# Shaping a minibinder for an Up-regulated in Daf-2 domain

Our target is an Up-regulated in Daf-2 domain-containing protein from Gammaproteobacteria, and our binder is a 71-residue minibinder. Nothing here has been made or tested: structures and binding effects alike are predictions.

Target: MSRELTMYIRNDSSYDLKSYNITHTWNGHSNNLSGSNLAKGHRSNGQAITSGYNEHDWYTVQVTFADTKESVKMTDFYCDSSKSEKNVTLYIHDKYLDCAYSESKSDPDKHSSSCNKKHWT

Starting binder: VSEDERDDESAVRTIIRDLMRENEAANGGAPATAAQVAASMSPQERRFIEKYLRERGMTLAELVALERRLA

Predicted structure:
Amino acid sequence: MSRELTMYIRNDSSYDLKSYNITHTWNGHSNNLSGSNLAKGHRSNGQAITSGYNEHDWYTVQVTFADTKESVKMTDFYCDSSKSEKNVTLYIHDKYLDCAYSESKSDPDKHSSSCNKKHWT
Amino acid sequence: VSEDERDDESAVRTIIRDLMRENEAANGGAPATAAQVAASMSPQERRFIEKYLRERGMTLAELVALERRLA
Repeated sequence: MSRELTMYIRNDSSYDLKSYNITHTWNGHSNNLSGSNLAKGHRSNGQAITSGYNEHDWYTVQVTFADTKESVKMTDFYCDSSKSEKNVTLYIHDKYLDCAYSESKSDPDKHSSSCNKKHWT
Repeated sequence: VSEDERDDESAVRTIIRDLMRENEAANGGAPATAAQVAASMSPQERRFIEKYLRERGMTLAELVALERRLA
């Protein structure tokens, strides 16, 4: 049993992002959100992703910071959705990644659940 | 124990319990074996759990037995 959510990133770091690439995987479904030149404090356009209730949600994230040209990565970041969420946001910080879900279509920052932060590898 | 390590433990417990439950349902309620759990893992689950086991010096059999005892 599957459902659709909208995935975003938001740049909560001290730097503009030169590039970003996020893949969501659930039950053999994969969807990718990528782009360039995401300014500090800005959210990306949304990407439709497939999720559901029986399997687990996994995110692989790679980001290059404009100012430092440093790249950071998170492989197989685990953060399950639940039945009622409409969107998920990956929050890019200087040293770690956050992930949170919202039940509100219009306000992805009105969080209903979240996963604990995890430091870049 | 760092915050990242605590979060990994919680995630692994959730995933292992779900895999055990799925295998038990498929086999008429018989307790899931470590071999059944291993065979049913997705690539993401396998990479994540294998890393966790390596970091702690545990086997999957030990983890399954622990989760069964704690359930």

The binder sits on two helices. Helix 1 runs from the target's Lys118 and His119, past Tyr78, to His56. Helix 3 rests on the target's Trp58, between Glu55 and Asp76.

Each step mutates the template, meaning the best design so far.

## Step 1: D4P and R47I

Binder Asp4, in helix 1, hydrogen-bonds to target His119, while Arg47, in helix 3, forms a salt bridge with Asp76. The double mutant shows far weaker predicted binding, with no reliable pose. Neither replacement can keep those side-chain bonds, so either could be responsible.

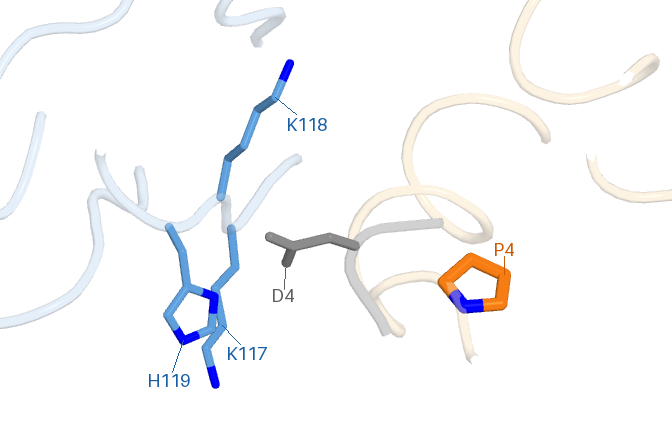
D4P beside target Lys117, Lys118 and His119, with the old side chain gray, the new one orange and target residues blue. In every panel, a dashed line is a polar contact in that particular model; the text follows the consensus of the predictions, so the two can differ.

## Step 2: E45W

Binder Glu45, in helix 3, lies against target Trp58, close to the similarly charged Glu55. Predicted affinity after E45W stands far below the template's, and the pose is uncertain. Tryptophan removes the charge conflict but is probably too bulky here.

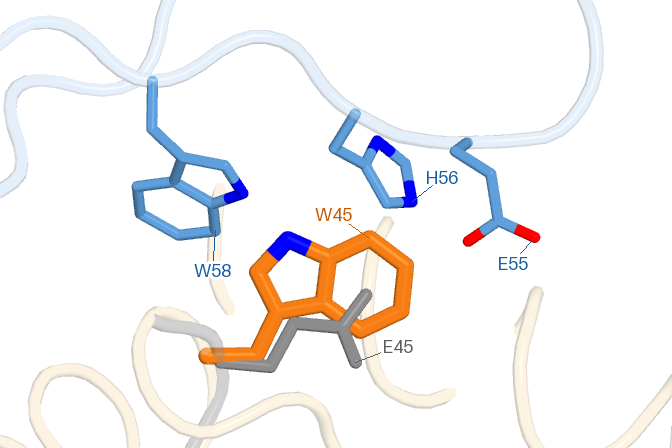
E45W, overlaid on the template's pose, with target Glu55, His56 and Trp58.

## Step 3: D8Q and T14H

In helix 1, Asp8 pairs with target Lys118, and Thr14 only grazes His56 and Tyr78. This variant is predicted to bind much more weakly and finds no dependable placement. Losing Asp8's charge is a plausible cause, though the mutations are not separated.

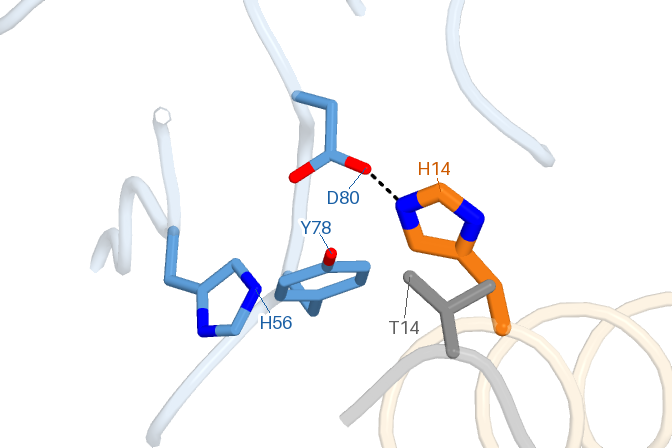
T14H near target His56, Tyr78 and Asp80.

## Step 4: A11F and E22L

Ala11 nestles against target Tyr78, while Glu22, farther along helix 1, sits near Glu55. Following these mutations, the modelled complex shows impaired binding and an unsettled pose. Phenylalanine may crowd Tyr78, although leucine could also contribute.

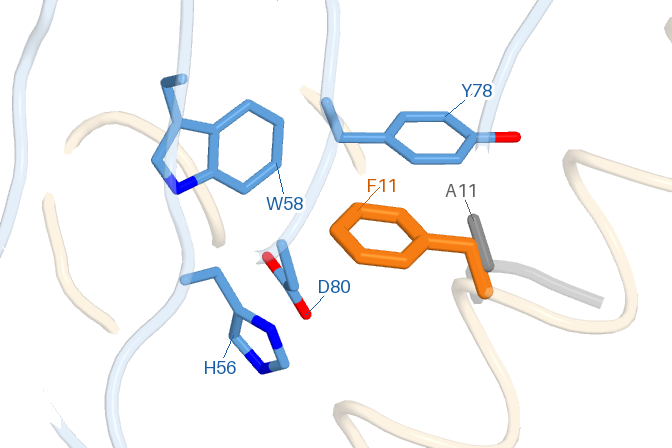
A11F among target His56, Trp58, Tyr78 and Asp80.

## Step 5: D8N and A11G

These mutations alter the binder's contacts with target Lys118 and Tyr78. They are likely detrimental to binding, and no clear pose emerges. Asparagine cannot form a salt bridge, while glycine offers less packing surface and tends to loosen helices.

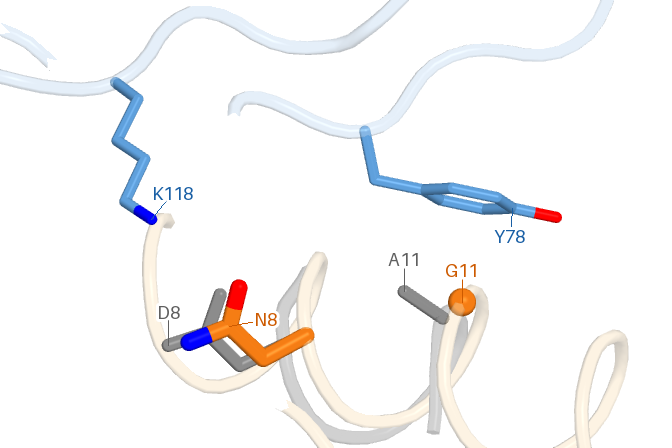
D8N and A11G with target Tyr78 and Lys118.

## Step 6: D4N and A11N

Binder Asp4 rests on target Lys118 and His119, and Ala11 on Tyr78. The variant shows reduced predicted binding, with its placement in doubt. Removing an acid beside a lysine could hurt, as could pressing an amide against an aromatic ring.

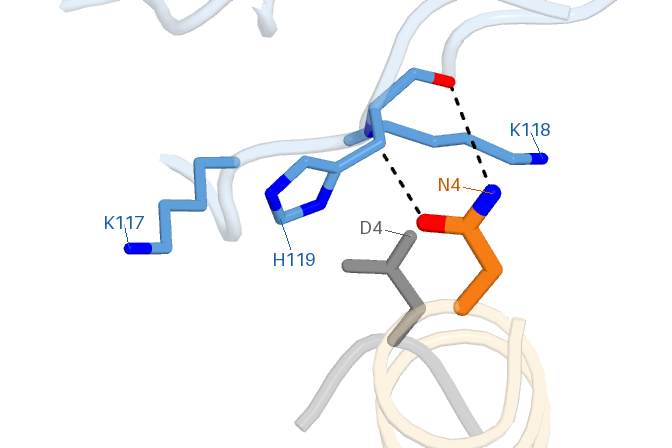
D4N beside target Lys117, Lys118 and His119.

## Step 7: E45D and R47Y

In helix 3, Glu45 touches target Trp58 and Arg47 pairs with Asp76. Computed affinity falls far below the template's, without a trustworthy pose. Tyrosine gives up the salt bridge and aspartate shortens the reach, but we cannot apportion the blame.

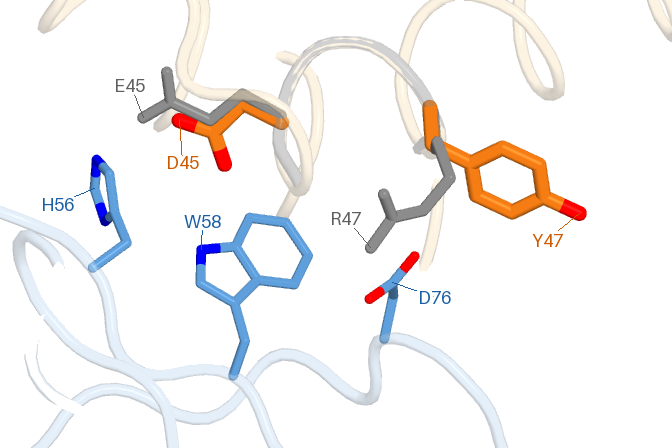
E45D and R47Y, overlaid on the template's pose, with target His56, Trp58 and Asp76.

## Step 8: E3D and D8L

Binder Glu3 just brushes target Lys117, while Asp8 holds Lys118. This design is expected to bind far more weakly, and its pose is unresolved. E3D is conservative, so the likelier culprit is leucine facing a charged lysine.

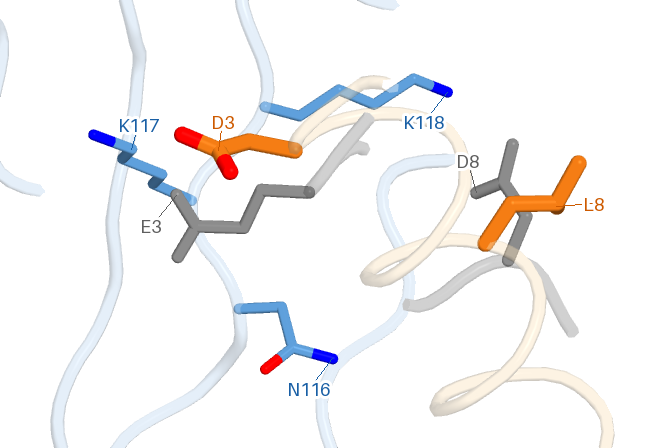
E3D and D8L with target Asn116, Lys117 and Lys118.

## Step 9: A11G and F48L

Binder Ala11 leans on target Tyr78, and Phe48, in helix 3, on Trp58. Following both mutations, modelled binding is severely impaired, with no convincing pose. A11G accompanied a milder drop in step 5, hinting that Phe48's ring matters, though the accompanying mutations differ.

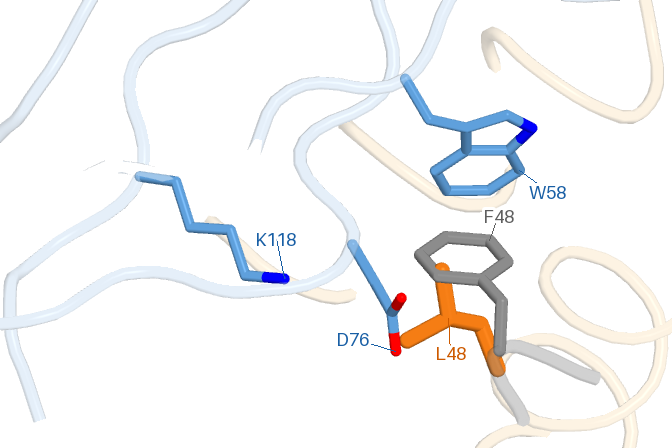
F48L with target Trp58, Asp76 and Lys118.

## Step 10: D7Q and L19Y

In helix 1, Asp7 hydrogen-bonds to target Asn116, while Leu19 has no lasting contact. The pair is likely beneficial for binding, and it becomes the template.

Gln7 still lies against Asn116, without the hydrogen bond. Tyr19 reaches His56 and hydrogen-bonds to Glu55. Elsewhere, binder Glu45 bonds to His56 and Phe48 touches Asp76, while Arg47 loses its salt bridge. Tyrosine's reach may help, but neither mutation is tested alone.

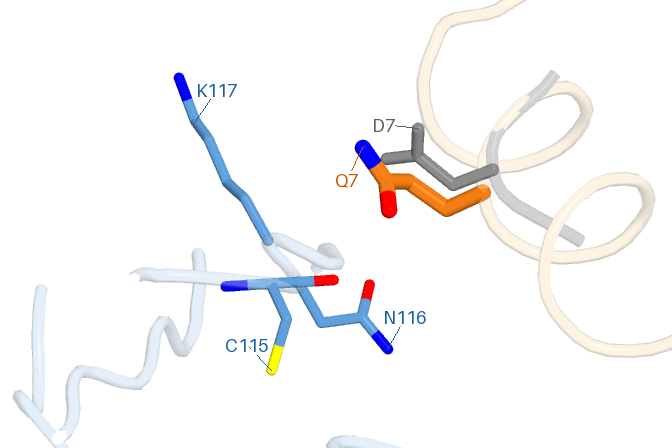
D7Q beside target Cys115, Asn116 and Lys117.

## Step 11: Q44H and E45Q

Both helix 3 residues touch target Trp58, and Glu45 also hydrogen-bonds to it and to His56. The variant shows sharply reduced predicted binding and no reliable pose. Glutamine cannot accept hydrogen bonds as a carboxylate does, and histidine may fit poorly.

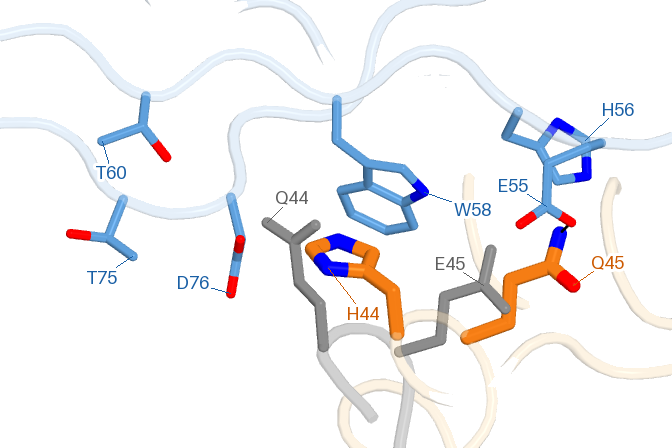
Q44H and E45Q near target Glu55, His56, Trp58 and Asp76.

## Step 12: E22R

Binder Glu22 makes no persistent contact in this template. Predicted affinity after E22R stands above the template's, so we keep it.

Arg22 forms a salt bridge with target Glu55, lies against Asn54 and hydrogen-bonds to its backbone. Binder Asp18 settles onto His56, though Glu45 loses its bond there. This single mutation suggests that the acidic loop welcomes a long, positive side chain.

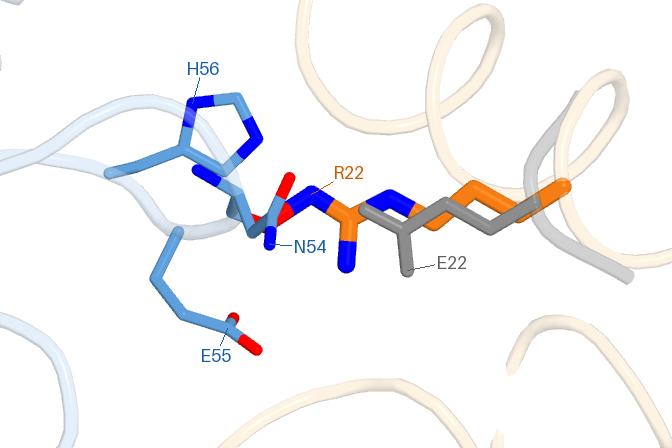
E22R with target Asn54, Glu55 and His56.

## Step 13: A11T and Q44L

Binder Ala11 contacts target Tyr78, while Gln44 touches Trp58 and hydrogen-bonds to Asp76. This design is predicted to bind about as strongly as the template, which stays.

Thr11 reaches both Tyr78 and Trp58. Leu44 keeps the Trp58 contact but not the hydrogen bond, and Tyr19 releases Glu55. Gains and losses may cancel.

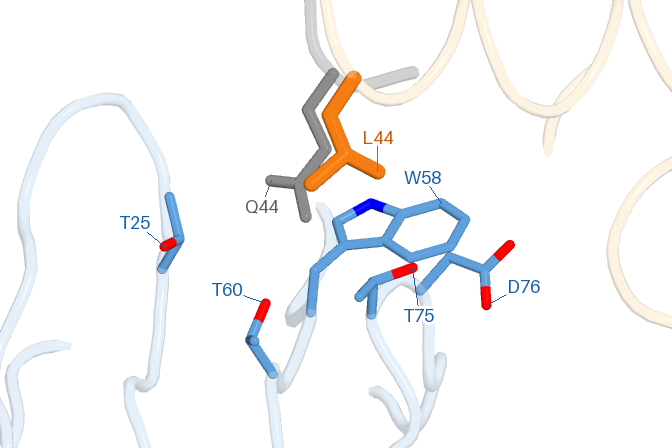
Q44L near target Thr25, Trp58 and Asp76.

## Step 14: E3M and I15V

In helix 1, Glu3 skims target Lys117 and His119, while Ile15 fits against His56, Trp58 and Tyr78. Following these mutations, the modelled complex shows impaired binding.

Met3 remains peripheral. Val15 no longer reaches Trp58, and Tyr19 loses its bond to Glu55, although Thr14 now meets Tyr78. The shorter valine probably underfills this aromatic patch.

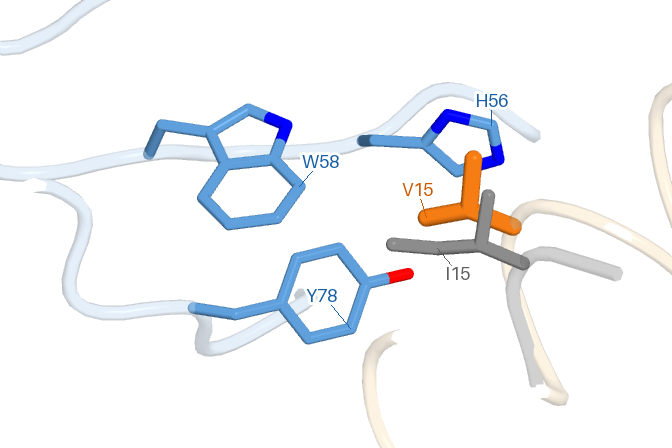
I15V against target His56, Trp58 and Tyr78.

## Step 15: T14H and S42K

Binder Thr14 only grazes target Tyr78, and Ser42, in a loop, has no regular partner. Together the mutations are likely beneficial for binding, and both are carried forward.

His14 rests on Tyr78 and hydrogen-bonds to it. Lys42 bonds to Asn27 and forms a salt bridge with Glu55, while Tyr19 loses its Glu55 bond. Either new residue could explain the gain. Since histidine is tolerated here, D8Q looks more suspect in step 3.

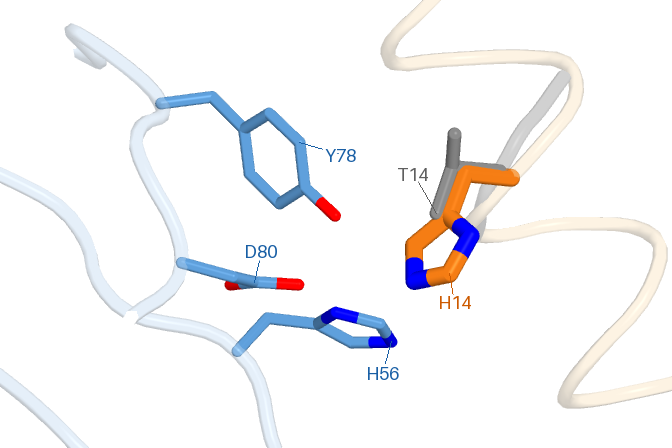
T14H with target His56, Tyr78 and Asp80.

## Step 16: A11I and E45D

Binder Ala11 sits on target Tyr78, and Glu45 touches and hydrogen-bonds to Trp58. The variant shows improved predicted binding and becomes the template.

Ile11 presumably covers Tyr78 more fully. Asp45 keeps the Trp58 bond and contacts His56, despite lying near Glu55. Gln7 gains a hydrogen bond to the backbone of target Cys115. The credit cannot be divided, but this points toward R47Y as step 7's problem, albeit on a different template.

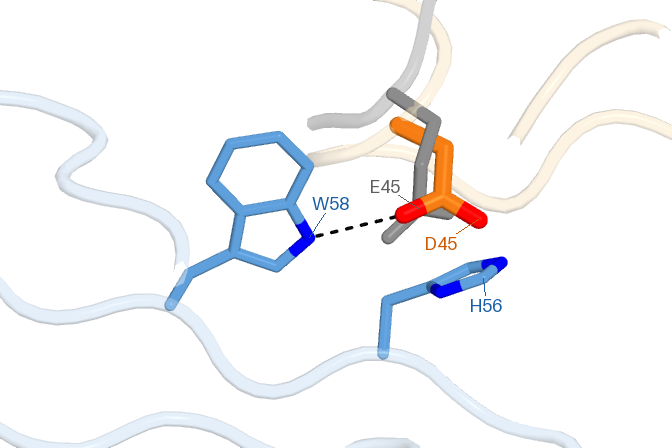
E45D beside target His56 and Trp58.

## Step 17: D4N and D8N

Binder Asp4 hydrogen-bonds to target His119's side chain and backbone, and Asp8 pairs with Lys118. Computed affinity after these mutations stands below the template's.

Asn4 keeps only the backbone bond to His119, and Asn8 trades the salt bridge for a hydrogen bond. Lys42 also loses its pairing with Glu55. The amides preserve shape, so the missing charge probably matters.

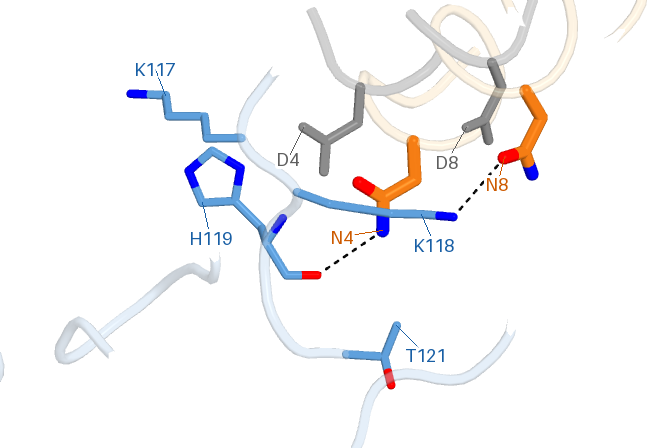
D4N and D8N near target Lys117, Lys118 and His119.

## Step 18: Q7E and K42D

Binder Gln7 bonds to target Cys115 and Asn116, and Lys42 to Asn27 and Glu55. This design is predicted to bind far more weakly than the template.

Glu7 holds Asn116 but loses Cys115, and Asp42 hardly reaches Asn27. Arg22's bond to Asn54 and Arg47's salt bridge, which the template had regained, also disappear. Reversing the charge that faces Glu55 probably hurts, though Q7E may contribute.

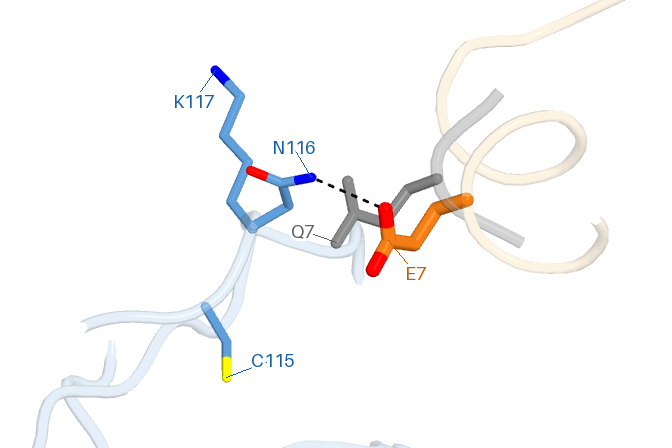
Q7E beside target Cys115, Asn116 and Lys117.

## What this target wants

The best design comes from step 16 and carries D7Q, A11I, T14H, L19Y, E22R, S42K and E45D. It is predicted to bind far better than the start, with a confidently modelled interface.

Final binder: VSEDERQDESIVRHIIRDYMRRNEAANGGAPATAAQVAASMKPQDRRFIEKYLRERGMTLAELVALERRLA

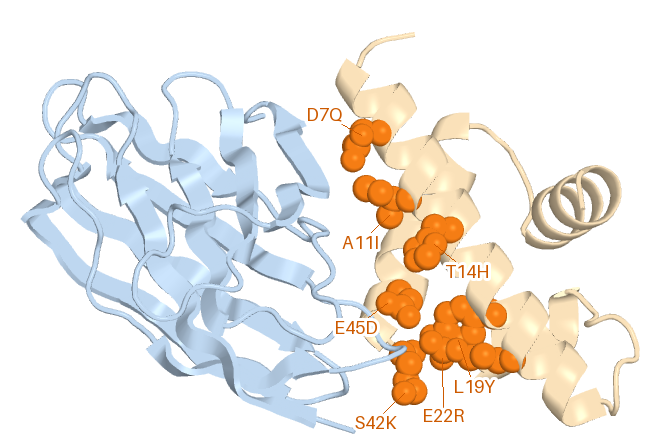
The final complex, with the target pale blue, the binder pale orange and mutated side chains as orange spheres.

The predictions favor complementary charges around an aromatic center. Binder Asp4 and Asp8 suit the target's His119 and Lys118. Positive side chains suit its acids: Arg22 and Lys42 for Glu55, and Arg47 for Asp76.

In the center, they favor isoleucines at binder positions 11 and 15, His14 against target Tyr78, and Phe48 and a short acid at 45 against Trp58. Gln7, Asp18 and Gln44 complete the interface. Tyr19 ends without a steady contact, so its role is uncertain.

The models discourage neutralizing Asp4 or Asp8, placing an acid at 42, shrinking Ile15 or Phe48, and putting large aromatics at 11 or 45. Most of these lessons come from paired mutations; only the predicted gain from E22R and loss from E45W rest on a single change.